A nanobody against a DUF3343 domain-containing protein from Tissierellia

Target sequence: MEFDCIITFDTMSYVLKFEKVLKQNNIKVQLKPVPREFSSSCGTCGAIYSEDLEKALSICKSEKIRYDEIFQLNK

Starting nanobody sequence: EVQLVESGGGVVQPGGSLRLSCVASRIPFSSRRFAWYRQTPGNQRDWLATITAKGTTYYADSVKGRFTVSRDNAKNTVYLQMNSLRPEDTALYYCRDRNNNYWGQGTLVTVSS

Backbone model:
């Protein structure tokens, strides 16, 4: 049960809202330190399963949550 | 000062191809992660593709299979090869140094029938 998709954000407030709304929609999510190789202005990222990515991004659009980069790690 | 200069934009027909360039100066280029974004009027910038220092690439689903990001460390240049262009790809395209928050000025791509 390992998350294989990392989404980064420009601010801590966006990553916190991301976690909140995904949990409200029963999508498993974990906040983690951004891996060193993907460092960004926000040091915390959201980790999810890749199969949930499309739904997670749709929620981000509807909730006006600005995400940055998306790293699918199982490729 | 760090500078990122995008070029290669222009007008192209649907189905066409363009290669964008982003030349970086005054940074340790070979150790940096770069990303491409685009912006349409009235919208925020959308992430498209990233290339890491080791050359690993990541793509947004909207461009996967059509766009290819690459880098040439000898020329301090990042490329975005855009194939099978569509009218919705019309935008101002930016490159960004992801280890820091440096942006280029953008290069305009217009895809019109």
């Amino acid at each position: 049960m390992e998350f294989d998709c990392i989404i980064t954000f420009d601010t801590m407030s966006y990553v916190l809202k991301f976690e909140k709304v995904l949990k409200q929609n029963n999508i498993k999510v974990q906040l983690k330190p951004v891996p060193r190789e993907f460092s960004s202005s926000c040091g915390t990222c959201g980790a999810i399963y890749s199969e949930d990515l499309e739904k997670a991004l749709s929620i981000c659009k509807s909730e006006k949550i600005r995400y940055d980069e998306i790293f699918q790690l199982n490729k | 000062e760090v500078q990122l200069v995008e070029s290669g934009g222009g007008v192209v027909q649907p189905g066409g191809s363009l290669r964008l360039s982003c030349v970086a100066s005054r940074i340790p280029f070979s150790s940096r992660r770069f990303a491409w974004y685009r912006q349409t009027p009235g919208n925020q910038r959308d992430w498209l593709a990233t290339i890491t220092a080791k050359g690993t690439t990541y793509y947004a689903d909207s461009v996967k299979g059509r766009f290819t990001v690459s880098r040439d460390n000898a020329k301090n240049t990042v490329y975005l090869q855009m194939n099978s262009l569509r009218p919705e790809d019309t935008a101002l395209y930016y490159c960004r140094d992801r280890n820091n928050n440096y942006w280029g000025q953008g290069t305009l791509v217009t895809v019109s029938s």

The site lay along a target strand running from D68 to Q72, with E37 and F38 in a nearby helix and D10, S39, S40, R66 and L73 in loops. In the starting design, nanobody R33, T50, R96 and R98 met the acidic residues of this surface, while nanobody Y58 lay against the target's F38 and F71. From the nanobody framework, Y37 hydrogen bonded to target D68, Q44 hydrogen bonded to target R66, and W47 covered target D68 to I70.

All structures and shifts in binding described here were computed, and none was measured. Every change was made in the nanobody, a 113-residue VHH, and each variant was built from and compared with the best design so far. Residues are numbered sequentially along each chain, without an antibody numbering scheme.

Variant 1. A35L/Y58S/R98G gave a large predicted loss of binding. The nanobody could no longer be placed reliably, so only the old contacts offered clues. In CDR3, R98 had formed salt bridges with target D68 and E69, which glycine cannot do. In CDR2, serine removed the ring that had rested on target F38 and F71. In CDR1, leucine added bulk where A35 had just grazed target E69. Any of these could have contributed, and the starting design was kept.

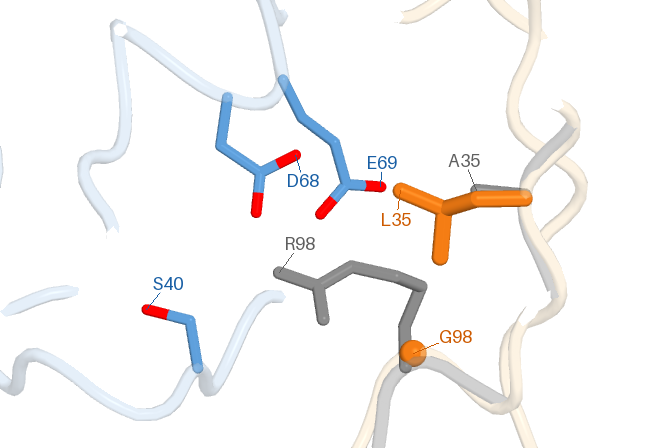
R98G and A35L overlaid on the earlier pose near target S40, D68 and E69, with old side chains in gray, new ones in orange and target residues in blue. Only one of the repeated predictions is pictured each time, with dashes for its possible hydrogen bonds; some don't hold up in repeat predictions, and the text doesn't count them.

Variant 2. R33I/Y58R/R96K was predicted to diminish binding sharply, and no dependable complex emerged. R33 in CDR1 had paired with target E69 and hydrogen bonded to the target backbone from E37 to S39, and an isoleucine side chain can do neither. Arginine at 58 put a charge where a ring had met the target's phenylalanines. Lysine at 96 kept the positive charge but lacked the broad guanidinium group that had linked target D10 and D68.

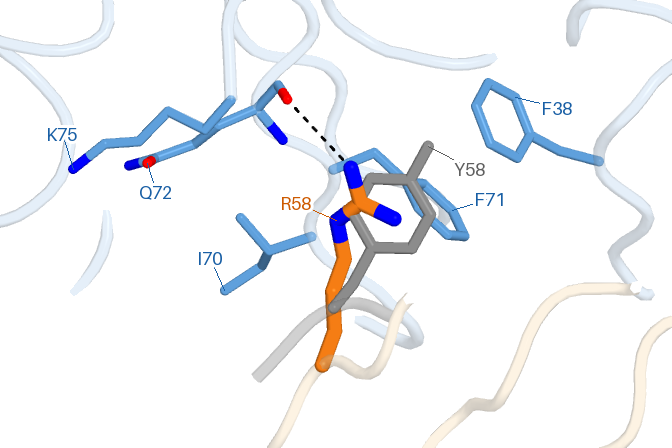
Y58R beside target F38, I70, F71 and Q72.

Variant 3. R32H/A53P/Y58F produced a large predicted gain. F58 kept the tyrosine's contacts with target F38 and F71 and also reached target L73, suggesting that a ring without a hydroxyl suited this hydrophobic patch. P53 in CDR2 rested against target S39, where alanine had made no lasting contact, and proline may also have stiffened the loop. Position 32 had no consistent target contact before or after. Nearby, nanobody T52 came against target F38, and nanobody R33 exchanged its hydrogen bonds to the backbone of target F38 and S39 for one to the S39 side chain. The gain could not be assigned to any single change, and all three were carried forward in the new best design so far.

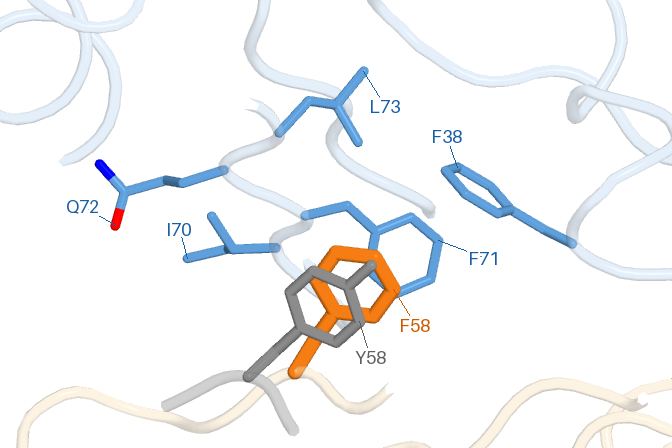
Y58F among target F38, I70, F71, Q72 and L73.

Variant 4. With P53N/F58G/R96T, the predicted loss was large and the binding geometry became uncertain. Glycine left no side chain to cover target F38, F71 and L73. Threonine was too short and lacked the charge to replace R96 between target D10 and D68, and asparagine displaced the proline next to target S39. Hydrophobic and ionic contacts were probably given up together.

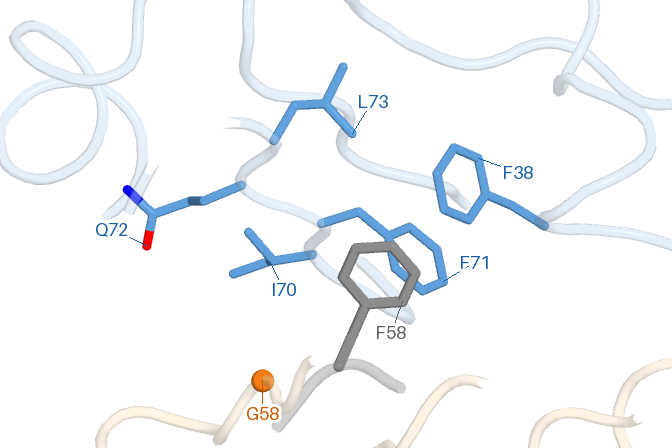
F58G facing target F38, F71 and L73.

Variant 5. P53E/F58V/R96K was also predicted to diminish binding greatly, with no trustworthy placement on the target. These were the same positions, with milder substitutions at 58 and 96. Valine was hydrophobic but probably too short to span target F38, F71 and L73, and lysine retained arginine's charge without its shape. Glutamate at 53 brought a negative charge toward an already acidic site.

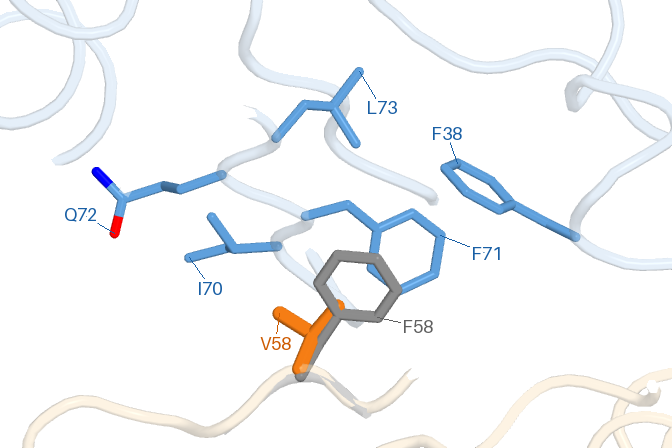
F58V superimposed on the earlier pose, with target F38, F71 and L73.

Variant 6. A large predicted loss followed P53R/R98Y. The complex was too uncertain to read, even though nanobody F58 and R96 were retained. Tyrosine could donate a hydrogen bond but could not reproduce the salt bridges from R98 to target D68 and E69. The arginine added at 53, by target S39, preserved the net charge. This hinted that the location of a positive charge mattered, although losing the proline may have been costly in itself.

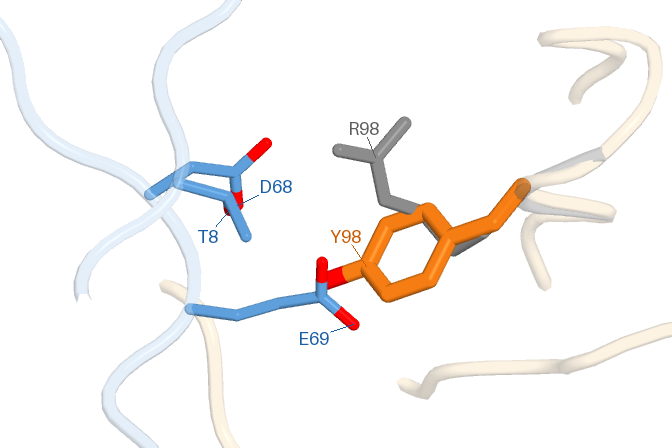
R98Y laid onto the earlier pose near target T8, D68 and E69.

Variant 7. A35V/R96F was predicted to cut binding severely and yielded no credible bound arrangement. Phenylalanine replaced the arginine between target D10 and D68, probably leaving their carboxylates next to a nonpolar ring with no compensating charge. Valine added a branched side chain at the spot where alanine had lightly touched target E69. Both changes brought hydrophobic groups to the acidic part of the site, which seemed a poor match.

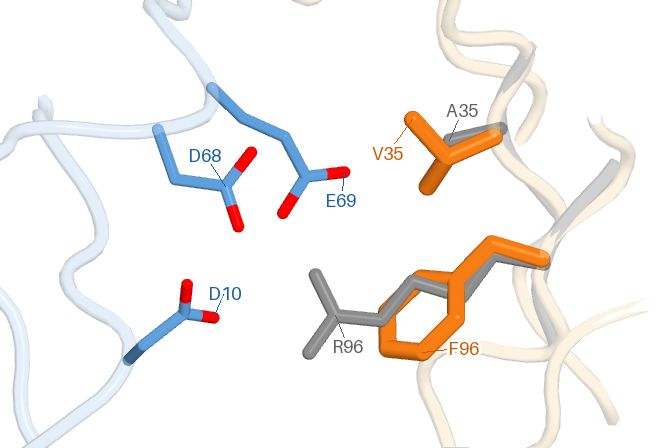
R96F and A35V overlaid on the earlier pose beside target D10, D68 and E69.

Variant 8. P53A/F58L led to a large predicted loss, and again the nanobody found no convincing position. Here all the interface arginines were intact. Alanine at 53 gave up the contact with target S39, but it was the original residue and had been compatible with a defined complex. Suspicion therefore fell on leucine, which may have lacked the flat aromatic face needed against target F38 and F71. The two effects were not separated.

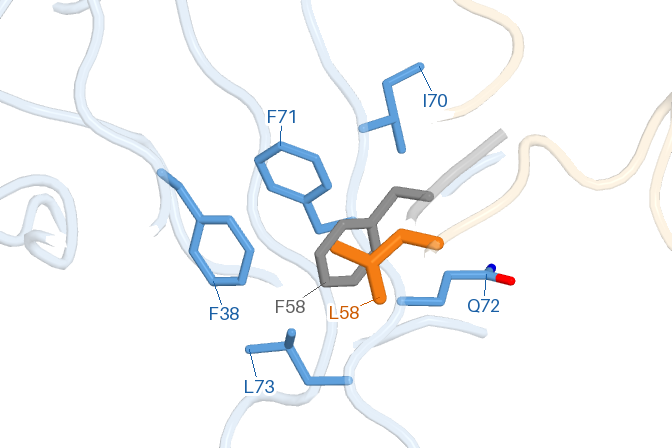
F58L next to target F38, F71 and L73.

Variant 9. R33Y/T50N gave a clear predicted loss, smaller than the earlier ones. A complex was still modelled, but the nanobody shifted. Y33 lay against target S39 and S40, without the arginine's salt bridge to target E69 or its contacts with target F38 and F71. In CDR2, N50 kept the threonine's hydrogen bond to target E69 but lost its packing against that residue and target F71. Nanobody W47 gained contact with target F71 while leaving target D68, Q44 lost its hydrogen bond to target R66, and T52 came away from target F38. The original pair appeared to help set the orientation of the whole nanobody.

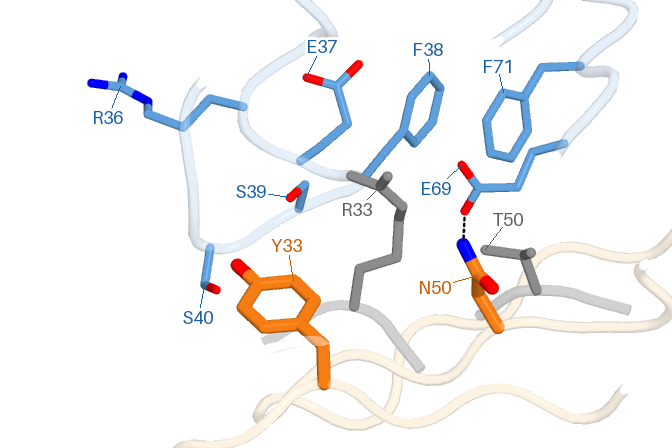
R33Y and T50N with target F38, S39, S40, E69 and F71.

Variant 10. For T50R/R96K/N99L the prediction was a large loss, with no well-defined complex. An arginine at 50 might have seemed a good partner for target E69, but threonine had sat closely against target E69 and F71, and a long side chain may not have fitted. Leucine replaced the polar N99 in CDR3, which had touched target S41. R96K had now appeared in three unfavorable combinations, though never alone.

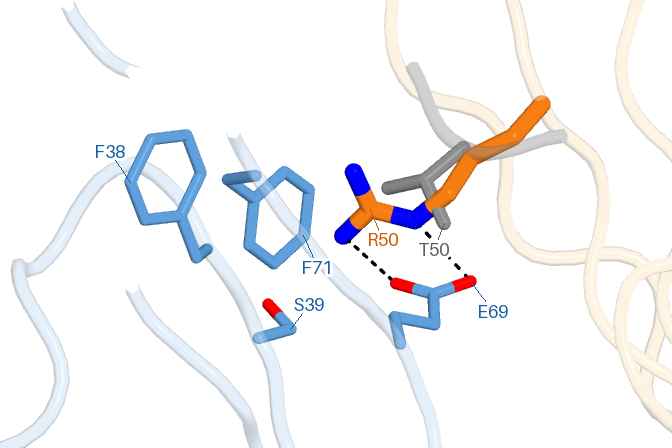
T50R near target F38, S39, E69 and F71.

Variant 11. F58Y/R96A was predicted to diminish binding greatly and left the nanobody's placement unresolved. Tyrosine restored the starting residue at 58, which had contacted target F38 and F71 but not L73. Since that ring had already supported a defined complex, the likelier main cause was alanine at 96, which could form no salt bridge with target D10 or D68. The returning hydroxyl may have added to the cost.

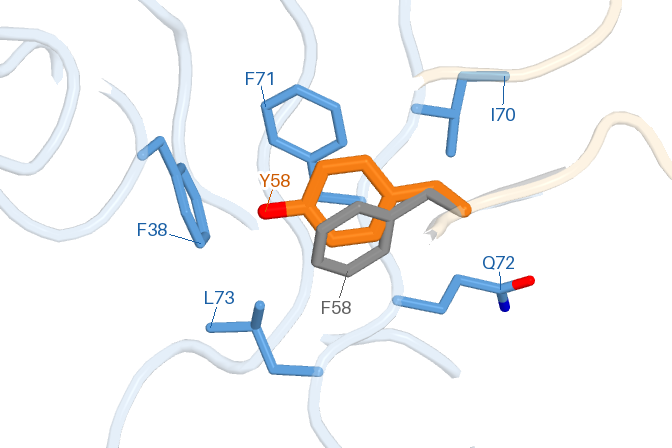
F58Y placed on the earlier pose among target F38, F71 and L73.

Variant 12. R33K/T52V/N99R brought a large predicted loss, although many contacts survived. K33 kept the salt bridge to target E69 and the contact with target F38, and it hydrogen bonded to the F38 backbone. It lacked the arginine's contact with target F71 and hydrogen bond to target S39. V52 met target F38 as threonine had, R99 touched target S40 instead of S41, and nanobody F58 lost target L73. Weaker coverage of the hydrophobic patch may have contributed, but these modest differences did not fully explain the size of the loss.

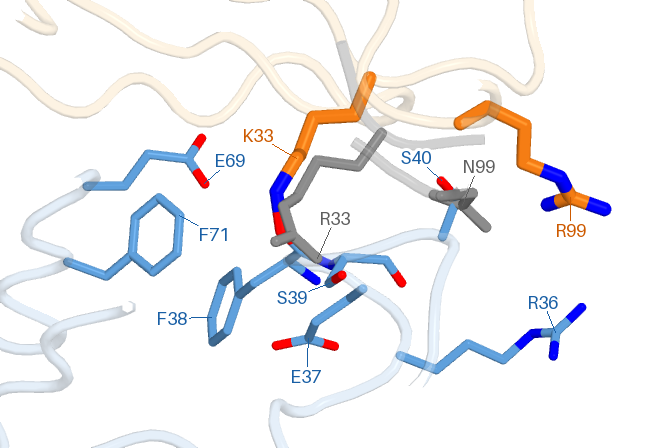
R33K and N99R around target F38, S39, S40, E69 and F71.

Variant 13. S30E/T56I was predicted to boost binding, clearly though less than variant 3 had. Neither original residue had made a sustained contact with the target, and E30 in CDR1 made none either. I56 in CDR2 brushed target F38, perhaps extending the nonpolar surface around that ring. So light a contact explained little, and an indirect effect of E30 remained possible. Both changes were carried forward in the new best design so far.

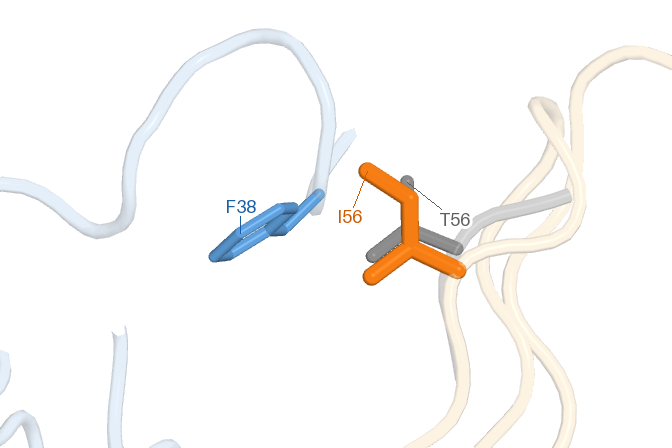
T56I beside target F38.

Variant 14. T50S/T52K/R98Q resulted in a large predicted loss, and no reliable structure of the complex was obtained. Glutamine could hydrogen bond but had no charge to offer target D68 and E69. Serine kept the hydroxyl that T50 had presented to target E69, while dropping the methyl group that probably helped it rest on target F71. Lysine put a long, charged side chain where T52 had met target F38.

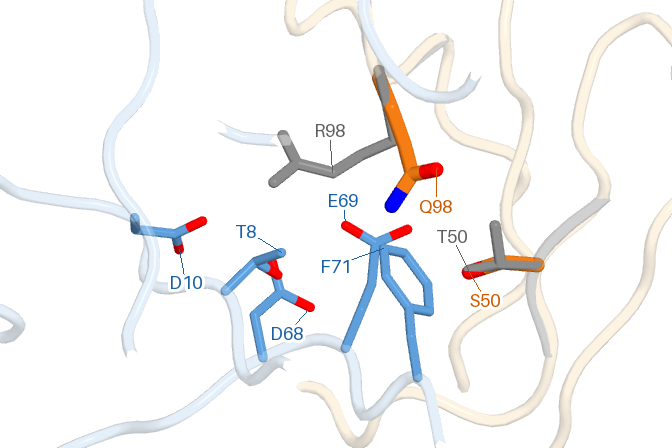
R98Q and T50S superimposed on the earlier pose, with target D10, D68, E69 and F71.

Variant 15. Predicted binding fell steeply with R33H/F58S, though the complex could still be modelled. H33 hydrogen bonded to the backbone of target F38 and touched F38 and S39, but the arginine's salt bridge to target E69 and contact with target F71 were gone. S58 hydrogen bonded to the backbone of target I70 and still touched F71, while losing F38 and L73. New backbone hydrogen bonds apparently did not make up for the lost ion pair and aromatic cover.

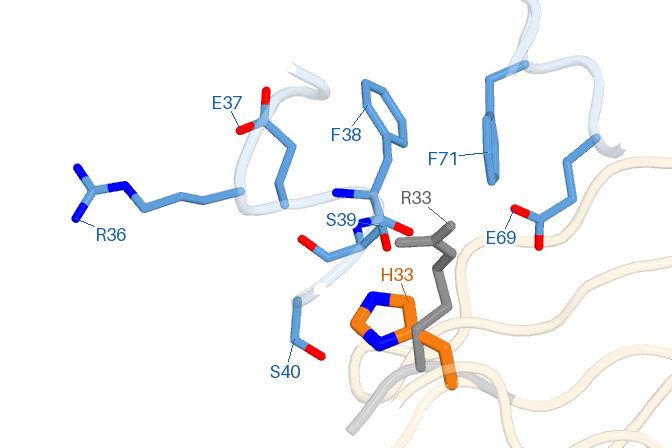
R33H near target F38, S39, E69 and F71.

Variant 16. F58W/R98Y/N99T incurred a large predicted loss, with the mode of binding left in doubt. Tryptophan kept an aromatic ring for target F38, F71 and L73 but may have been too large. As in variant 6, tyrosine at 98 removed the charge facing target D68 and E69, so this was not a clean test of tryptophan. Threonine shortened position 99, where asparagine in the best design so far hydrogen bonded to target S40.

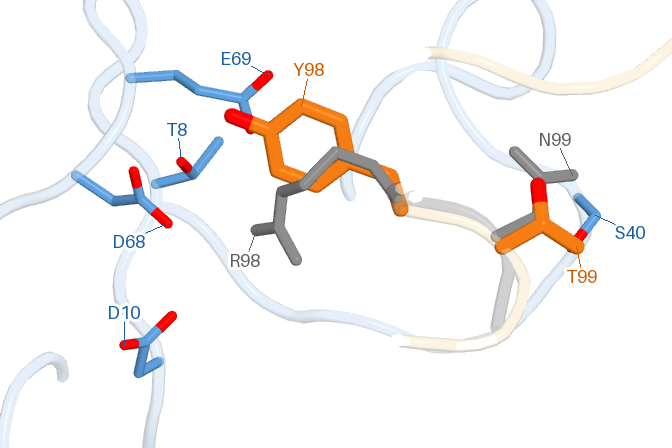
R98Y and N99T laid onto the earlier pose beside target S40, D68 and E69.

Variant 17. A35E/F58Y/R98Q was predicted to diminish binding strongly, and the nanobody had no secure placement. Glutamate at 35 introduced a negative charge next to target E69 just as glutamine at 98 removed a positive one from target D68 and E69. Together they probably made this region repulsive. Tyrosine at 58 may also have given up the contact with target L73.

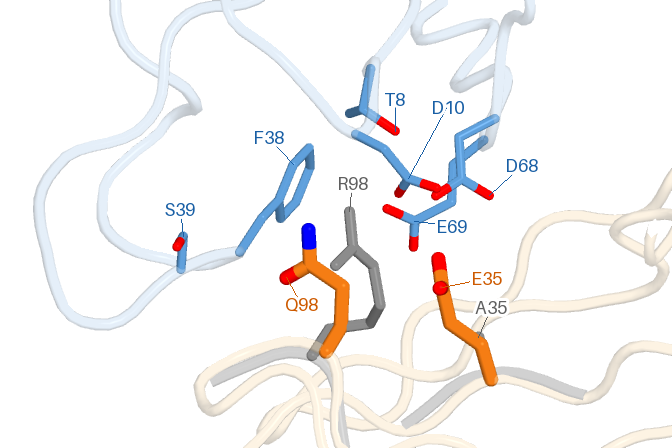
R98Q and A35E overlaid on the earlier pose near target D10, D68 and E69.

The best design overall was variant 13, which carried S30E/R32H/A53P/T56I/Y58F relative to the start. It showed a large predicted gain over the starting nanobody, with moderate confidence in the modelled interface.

Final nanobody sequence: EVQLVESGGGVVQPGGSLRLSCVASRIPFESHRFAWYRQTPGNQRDWLATITPKGITFYADSVKGRFTVSRDNAKNTVYLQMNSLRPEDTALYYCRDRNNNYWGQGTLVTVSS

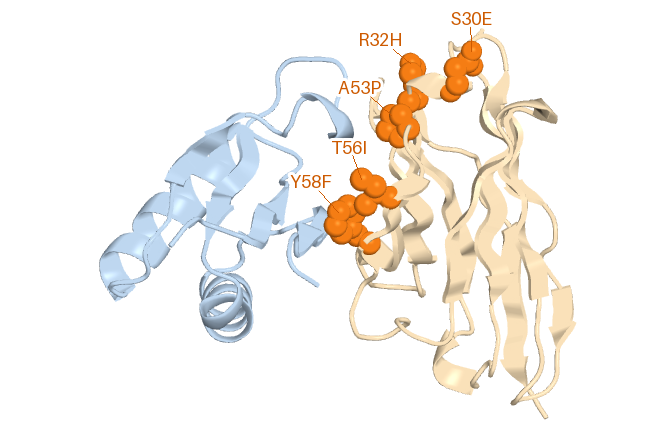
The final complex, with the target in pale blue, the nanobody in pale orange and the side chains that differ from the start as orange spheres.

For the acidic part of this target, the predictions favored arginines at nanobody positions 33, 96 and 98, with R33 facing target E69, R96 facing target D10 and D68, and R98 facing target D68 and E69. Every variant that replaced one of them lost predicted binding, even with lysine, although other changes were always present. Small residues were favored alongside them: A35, and T50 with its hydrogen bond to target E69. Nanobody Y37, Q44 and W47 supported the interface along target R66 to I70 and were never varied, while N99 supplied a polar partner for target S40.

For the hydrophobic patch of target F38, F71 and L73, the predictions favored phenylalanine at nanobody position 58, with T52 against target F38. P53 and I56 at the rim, like the more remote E30 and H32, belonged to favorable combinations whose individual contributions were unknown. The patterns to avoid were removing the arginines or moving their charge elsewhere, putting bulk or negative charge next to target E69, and replacing the ring at 58 with a small, aliphatic or charged side chain.